The binder covers a surface of helices and loops on a DUF5071 domain-containing protein from Bacteroidota, where aromatic and aliphatic side chains lie among polar and charged ones. Every structure here, and every gain, loss or unchanged result, is a computed estimate rather than a measurement.

Target sequence: MQPQLPKHKGDLEAIADLKNYSYEQVKPIVPELLTWLQDLNWPVAGPIALYLQSIAKHITDDIIAILRGQDEVWKYWLVLVFGTNATAPIDPKLLAEFKRIATQPTKAEIAEETQELALEVIKKTKT

Starting minibinder, 89 residues: GGEEALKELAKLAEEKREEMEEQGPEVNPFAVIHPKSLLLDVLAEVAEERLDFFIDVVKELPPQQKKRLIVTLKADGKPEELIEIVKSQ

In silico complex, binder last:
């Protein structure tokens, strides 16, 4: 059985089994799964985010590509999910990108409050 | 007009936020902490039944928010006609 993508923002049934798949099984669809984090208010976004957190170490480059992209709201949500709400130690490459946002933000990253969120991540990782 | 439509949208979004809080974090564990774009989700949900309201709100949206609304409409599986309306405003 192959993992399925939602057909719309409320398609919880399509992803009901998502938590049971390994990274190798979802690897081809990780970019598409990440598109469902463009708005964490969508019913499918929470469960997908929780799953992607569980494989975060494998998808660091996919996350970073979005953080360096043009969708400022999507960037905010990814810092929230993989930074502020991280469930495991953050991969050093990903943490470096959060530090870049915190210390050298673009104007858009400031306006979307993504810099503010990245500063919270940095604060949390200082014990 | 448009200002009244935005006020009504804000009210609908607050009702939706309260509904989401009642369902708890297991349904949407992130939404209560940092809700974003809830206004656009609600707008997309009512668009087909309240087309005049939808158009009134869309006319008030900045270009970046219109772009986000198109993403939302596609994610919600809405008819392409609605997307074309957003592009035309």
């Amino acid at each position: 059985m192959q993992p399925q993508l939602p057909k719309h923002k409320g398609d919880l049934e399509a992803i009901a089994d998502l938590k049971n798949y390994s990274y190798e099984q979802v690897k081809p669809i990780v970019p598409e799964l990440l598109t469902w984090l463009q708005d964490l208010n969508w019913p499918v976004a929470g469960p997908i985010a929780l799953y992607l957190q569980s494989i975060a170490k494998h998808i660091t480059d996919d996350i970073i590509a979005i953080l360096r992209g043009q969708d400022e709201v999507w960037k905010y949500w990814l810092v929230l999910v993989f930074g502020t709400n991280a469930t495991a130690p953050i991969d050093p490459k990903l943490l470096a990108e959060f530090k870049r946002i915190a210390t050298q933000p673009t104007k858009a990253e400031i306006a979307e409050e993504t810099q503010e969120l990245a500063l919270e991540v940095i604060k949390k990782t200082k014990t | 007009g448009g200002e009244e439509a935005l006020k009504e949208l804000a009210k609908l979004a607050e009702e939706k936020r309260e509904e989401m809080e009642e369902q708890g974090p297991e349904v949407n564990p992130f939404a209560v902490i940092h809700p974003k774009s809830l206004l656009l989700d609600v707008l997309a949900e009512v668009a087909e039944e309240r087309l005049d309201f939808f158009i009134d709100v869309v006319k008030e949206l900045p270009p970046q928010q219109k772009k986000r609304l198109i993403v939302t409409l596609k994610a919600d599986g809405k008819p392409e006609e609605l997307i074309e309306i957003v592009k035309s405003q």

Changes always name binder residues and are made on the current lead, initially the starting design.

## Trial 1

Q: Is Lys36→Phe/Asp41→Gln worth synthesizing for tighter binding?

A: No, it is predicted to bind worse. In the lead's second helix, Lys36 forms a salt bridge with target Glu112, while Asp41 pairs with target Lys9 and hydrogen-bonds to target Trp42. The variant has no reliable placement. Losing both charges may matter, but neither change is isolated.

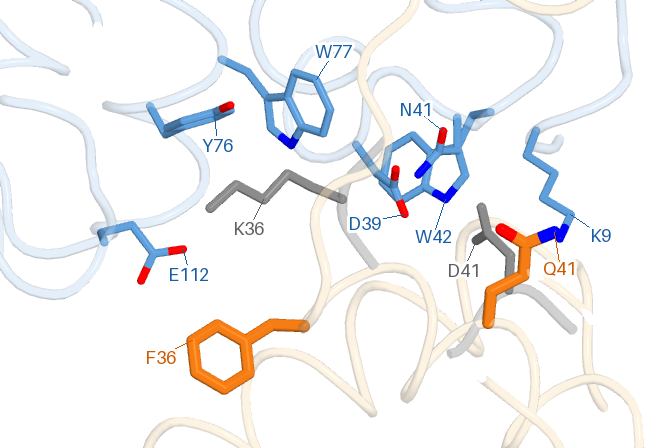
Lys36→Phe/Asp41→Gln near target Lys9, Trp42 and Glu112, with old side chains gray, new ones orange and target residues blue. The close-ups each come from a single predicted structure, whose polar contacts are dashed; some don't hold up in repeat predictions, and the text doesn't count them.

## Trial 2

Q: Does Phe30→Ala weaken or strengthen the binder's grip?

A: It is predicted to weaken it. From a binder loop, Phe30 contacts target Leu40, Ala49, Leu50, Gln53, Val81 and Asn85. A methyl group probably cannot fill this largely nonpolar pocket, and the modelled complex becomes uncertain.

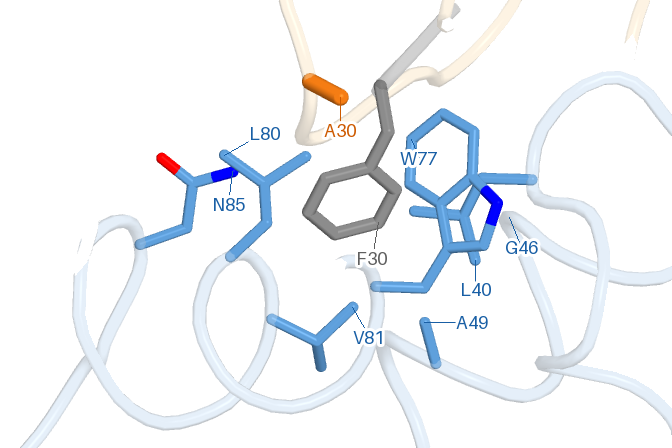
Phe30→Ala with target Leu40, Ala49 and Val81.

## Trial 3

Q: Following Val27→Met, how does the binder compare with the current lead?

A: Predicted binding is comparable. Neither side chain at this loop position touches the target consistently, so the lead stays.

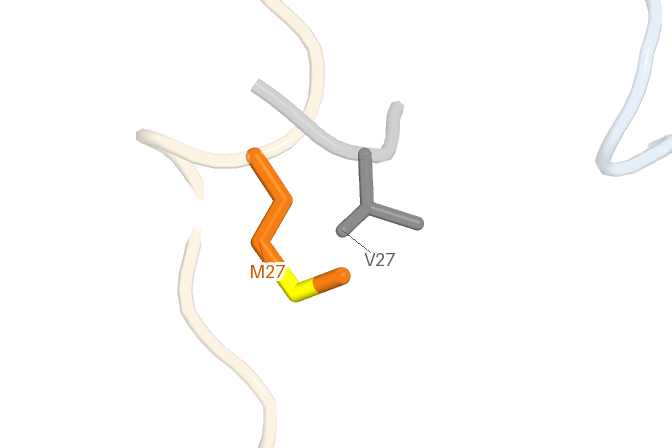
Val27→Met, with no target residue close enough to draw.

## Trial 4

Q: Would Phe30→Val be worth making for tighter binding?

A: No, the prediction is worse, with no dependable binding arrangement. Valine is hydrophobic but short, suggesting that the pocket needs the ring's reach as well as its nonpolar character.

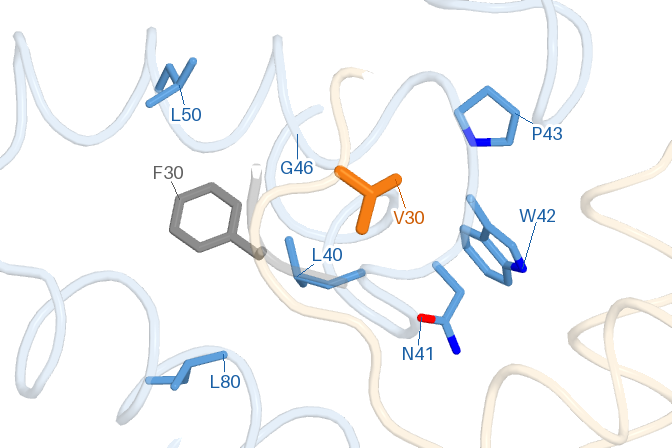
Phe30→Val laid onto the earlier pose, with target Leu40, Gly46 and Leu50.

## Trial 5

Q: Does Met20→Ala/Ala75→Met/Asp76→Gln loosen or tighten the hold?

A: It is expected to loosen it. Met20, in the first helix, rests against target Asn41. In the fourth, Ala75 sits against target Trp36 and Trp42 and shares a backbone hydrogen bond with target Lys9, which also forms a salt bridge with binder Asp76. The variant cannot be placed reliably. Lost packing, crowding or lost charge could each contribute.

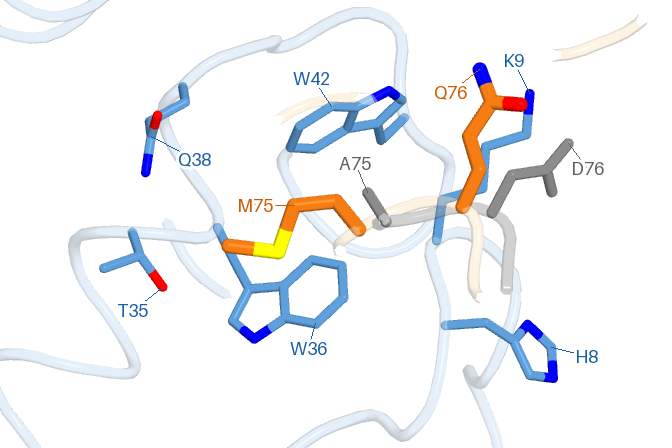
Ala75→Met/Asp76→Gln with target Lys9, Trp36 and Trp42.

## Trial 6

Q: How does Arg50→Asn compare with the current lead?

A: It is predicted to bind about equally, and the lead stays. This loop position has no lasting target contact either way. Small shifts elsewhere, including binder Phe30 losing touch with target Leu50, have no evident net effect.

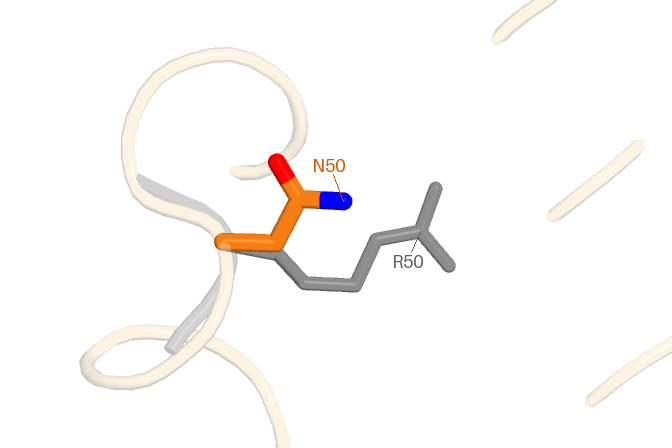
Arg50→Asn, old binder laid onto the new pose, with no target residue near enough to draw.

## Trial 7

Q: If tighter binding is the goal, does His34→Arg merit synthesis?

A: Yes, predicted binding is far better, and it becomes the lead. Like histidine, arginine at this loop position lies against target Tyr76 and Trp77. It also reaches target Glu112, adding a salt bridge and a hydrogen bond to its backbone. Length and positive charge together probably explain the gain. Elsewhere, binder Val32 gains a backbone hydrogen bond to target Asn41, while binder Asp41 loses its bond to target Trp42.

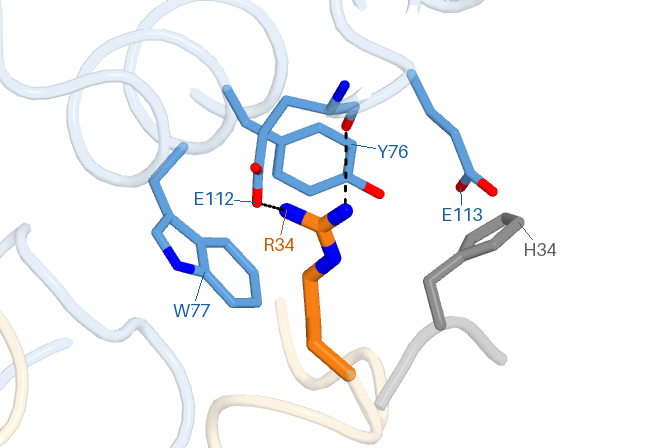
His34→Arg, old binder laid onto the new pose, with target Tyr76, Trp77 and Glu112.

## Trial 8

Q: Is the grip weaker or stronger after Ala75→Leu?

A: Much weaker in the prediction, with no trustworthy placement. Ala75 lies against target Trp42, with its backbone bonded to that of target Lys9. So close an approach probably leaves too little room for leucine.

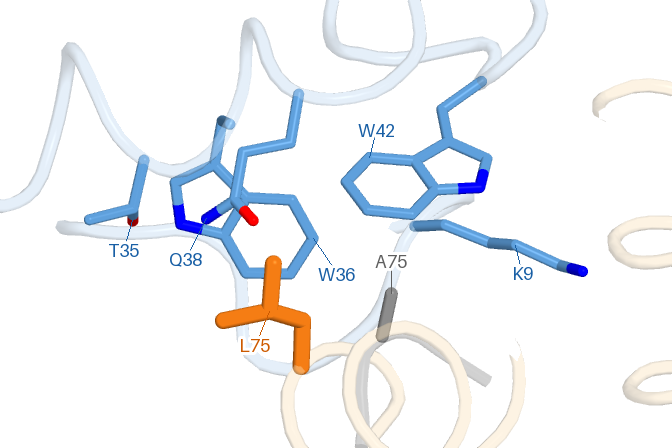
Ala75→Leu with target Lys9, Trp36 and Trp42.

## Trial 9

Q: Where does Glu22→Ala/Val32→Arg stand against the current lead?

A: It is predicted to bind better, and both changes carry forward. Position 22, in the first helix, makes no regular target contact before or after. In the loop, Arg32 keeps valine's backbone hydrogen bond to target Asn41 and contact with target Trp77, and extends to target Leu80. That reach may help, though neither change is tested alone.

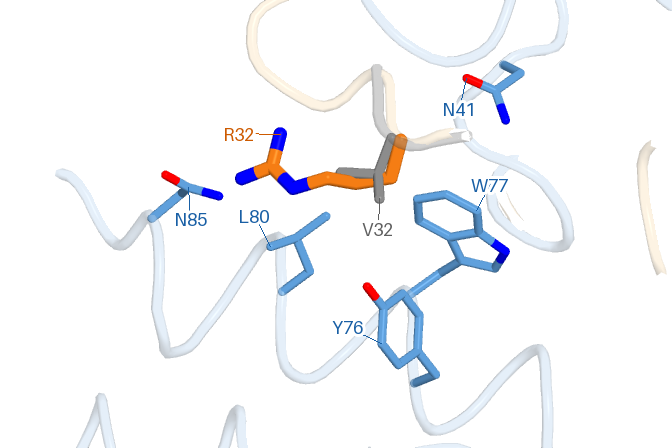
Val32→Arg with target Asn41, Trp77 and Leu80.

## Trial 10

Q: Is Asn28→His/Arg34→Gln a candidate for tighter binding?

A: No, it is expected to bind far worse. In the loop, Asn28 hydrogen-bonds to the backbone of target Leu40, whereas histidine only rests against target Gly46. Gln34 loses the links to target Glu112 and Tyr76, merely grazing target Asn41 and Trp77. Either loss could contribute.

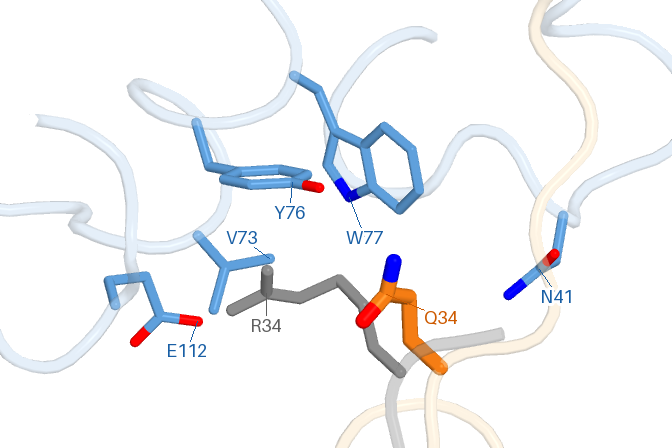
Arg34→Gln with target Tyr76, Trp77 and Glu112.

## Trial 11

Q: Does Ser37→Asp weaken or strengthen the grip?

A: Neither, by prediction, so the lead stays. In the second helix, serine brushes target Asp39, while aspartate brushes target Val73 and Trp77. Binder Lys36 gains a salt bridge with target Glu112 and binder Arg68 loses packing against target Gln38, without net benefit.

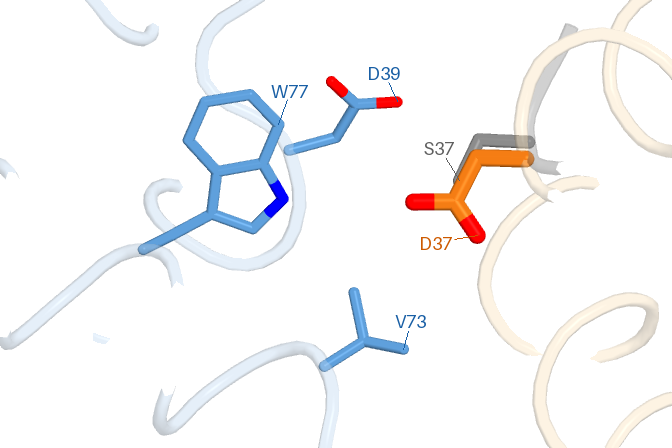
Ser37→Asp with target Asp39, Val73 and Trp77.

## Trial 12

Q: Following Arg32→Leu/Asp41→Glu, how does the binder compare with the lead?

A: Predicted binding is far worse. Leu32 loses the backbone hydrogen bond to target Asn41 and the contacts with target Trp77 and Leu80. Glu41 gains a salt bridge with target Lys9 but, like aspartate, sits near the negative target Asp39. A loosened loop is a plausible cause, though the changes are not separated.

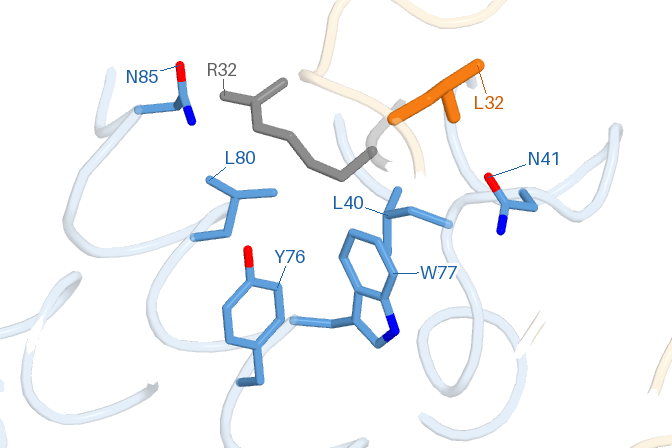
Arg32→Leu with target Asn41, Trp77 and Leu80.

## Trial 13

Q: Should Asn28→Glu/Phe30→Trp/Ala75→Ile be synthesized for tighter binding?

A: No, it is modelled as binding far worse. Glu28 loses the hydrogen bond to target Leu40, while Trp30 keeps most pocket contacts but misses target Gln53. Ile75 touches target Lys9, Trp36 and Trp42 but loses the backbone bond to Lys9. Binder Arg32 and Arg68 also lose hydrogen bonds involving backbone atoms. Added bulk may displace the binder, but no single change can be blamed.

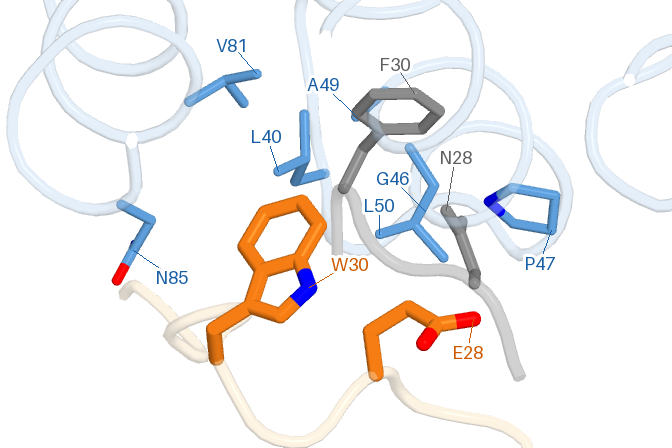
Asn28→Glu/Phe30→Trp, old binder laid onto the new pose, with target Leu40, Gly46 and Val81.

## Trial 14

Q: Does Asn28→Leu/Arg34→His/Arg68→Ile slacken or firm up the grip?

A: It is predicted to slacken it greatly, leaving the placement unresolved. Leucine cannot supply Asn28's side-chain hydrogen bond, and histidine reverses the gain of trial 7. Arg68, in the fourth helix, bonds to the backbone of target Gln38 and pairs with target Asp39, roles that isoleucine cannot fill. All three changes may contribute.

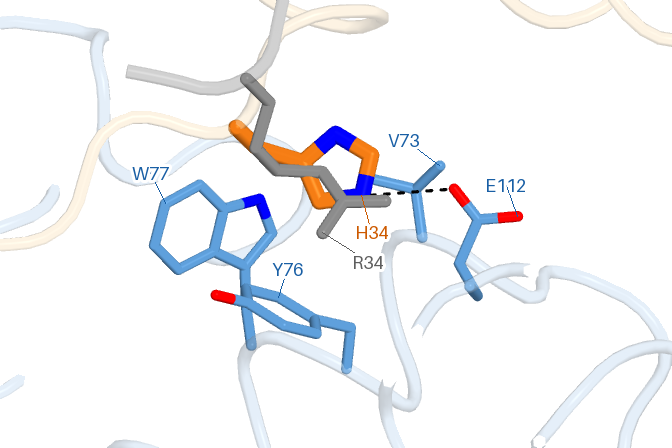
Arg34→His with target Tyr76, Trp77 and Glu112.

## Trial 15

Q: How does Gln23→Glu/Ala31→Arg/Asp41→Ala fare against the current lead?

A: It is predicted to bind better, and all three changes carry forward. Position 23, in the first helix, still has no consistent target contact. In the loop, Arg31 settles against target Asn41, which alanine only skimmed. Ala41 removes a negative charge near target Asp39. Better packing and less repulsion are both plausible, but their shares are unknown.

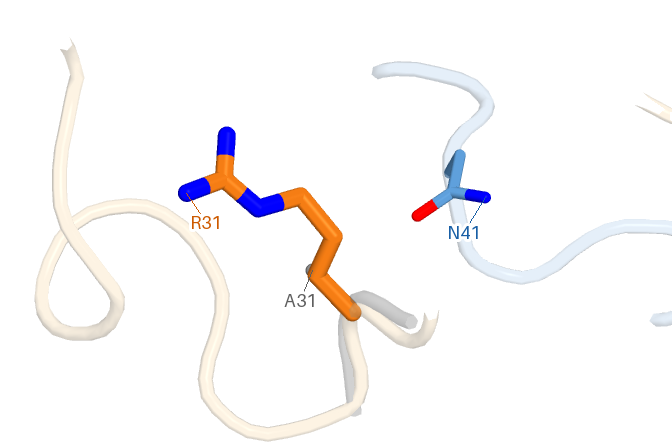
Ala31→Arg with target Asn41.

## Trial 16

Q: Is Arg34→Ser worth making for tighter binding?

A: No, the computed binding is far worse. Serine keeps none of arginine's contacts with target Tyr76, Trp77 and Glu112. As a lone change, it supports the inference that this position needs reach and positive charge.

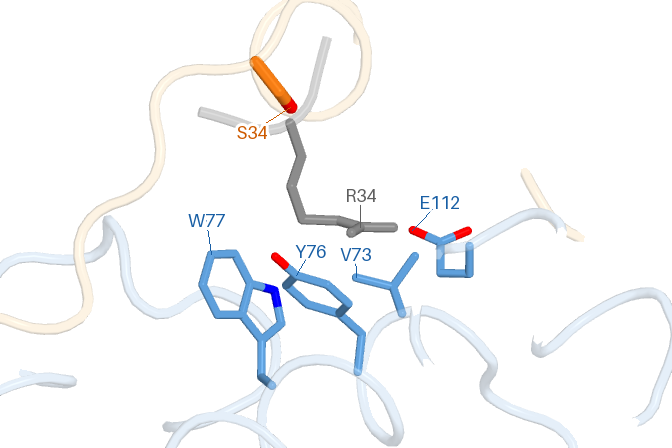
Arg34→Ser with target Tyr76, Trp77 and Glu112.

## Trial 17

Q: Does Phe30→Gln weaken or strengthen the hold?

A: It is expected to weaken it. Glutamine touches target Leu40 and hydrogen-bonds to target Asn85, but gives up target Gly46, Ala49, Leu50, Gln53 and Val81. The polar bond apparently cannot replace the ring's broad packing.

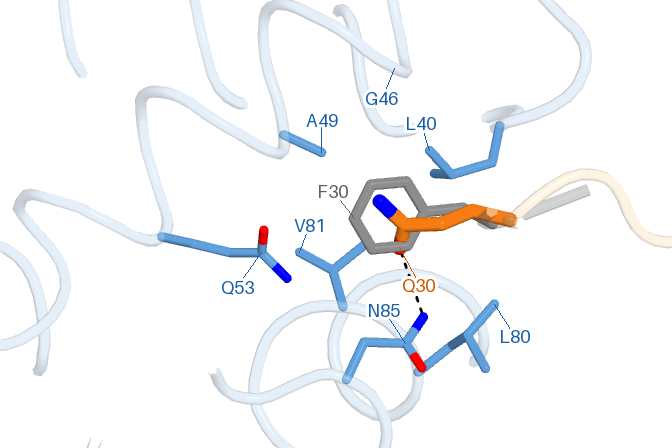
Phe30→Gln with target Leu40, Ala49, Val81 and Asn85.

## What the predictions favor

The best design comes from trial 15 and carries Glu22→Ala/Gln23→Glu/Ala31→Arg/Val32→Arg/His34→Arg/Asp41→Ala. It is predicted to bind far better than the start, with a confidently modelled interface.

Final sequence: GGEEALKELAKLAEEKREEMEAEGPEVNPFRRIRPKSLLLAVLAEVAEERLDFFIDVVKELPPQQKKRLIVTLKADGKPEELIEIVKSQ

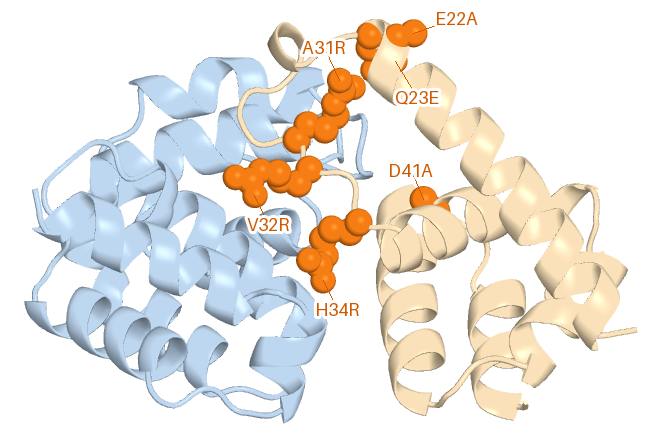
The final complex, target pale blue and binder pale orange, with side chains that differ from the start as orange spheres.

The predictions favor a binder loop with two anchors: phenylalanine at 30, filling the pocket around target Leu40, Ala49, Leu50 and Val81, and arginine at 34, crossing target Tyr76 and Trp77 to reach Glu112. With less certainty, since they change only in combinations, they favor Asn28 bonding to the backbone of target Leu40, Arg31 against target Asn41, and Arg32 along target Tyr76, Trp77 and Leu80.

In the fourth helix, they favor a small alanine at 75, close to target Lys9 and Trp42. Binder Asp76 pairs with that lysine, and binder Met20, Arg68 and Val71 add packing, though their individual worth is untested.

The changes to avoid are smaller or polar residues at 30, shorter uncharged ones at 34, bulk at 75 and possibly negative charge at 41. The substitutions tried at binder positions 27, 37 and 50 make little predicted difference.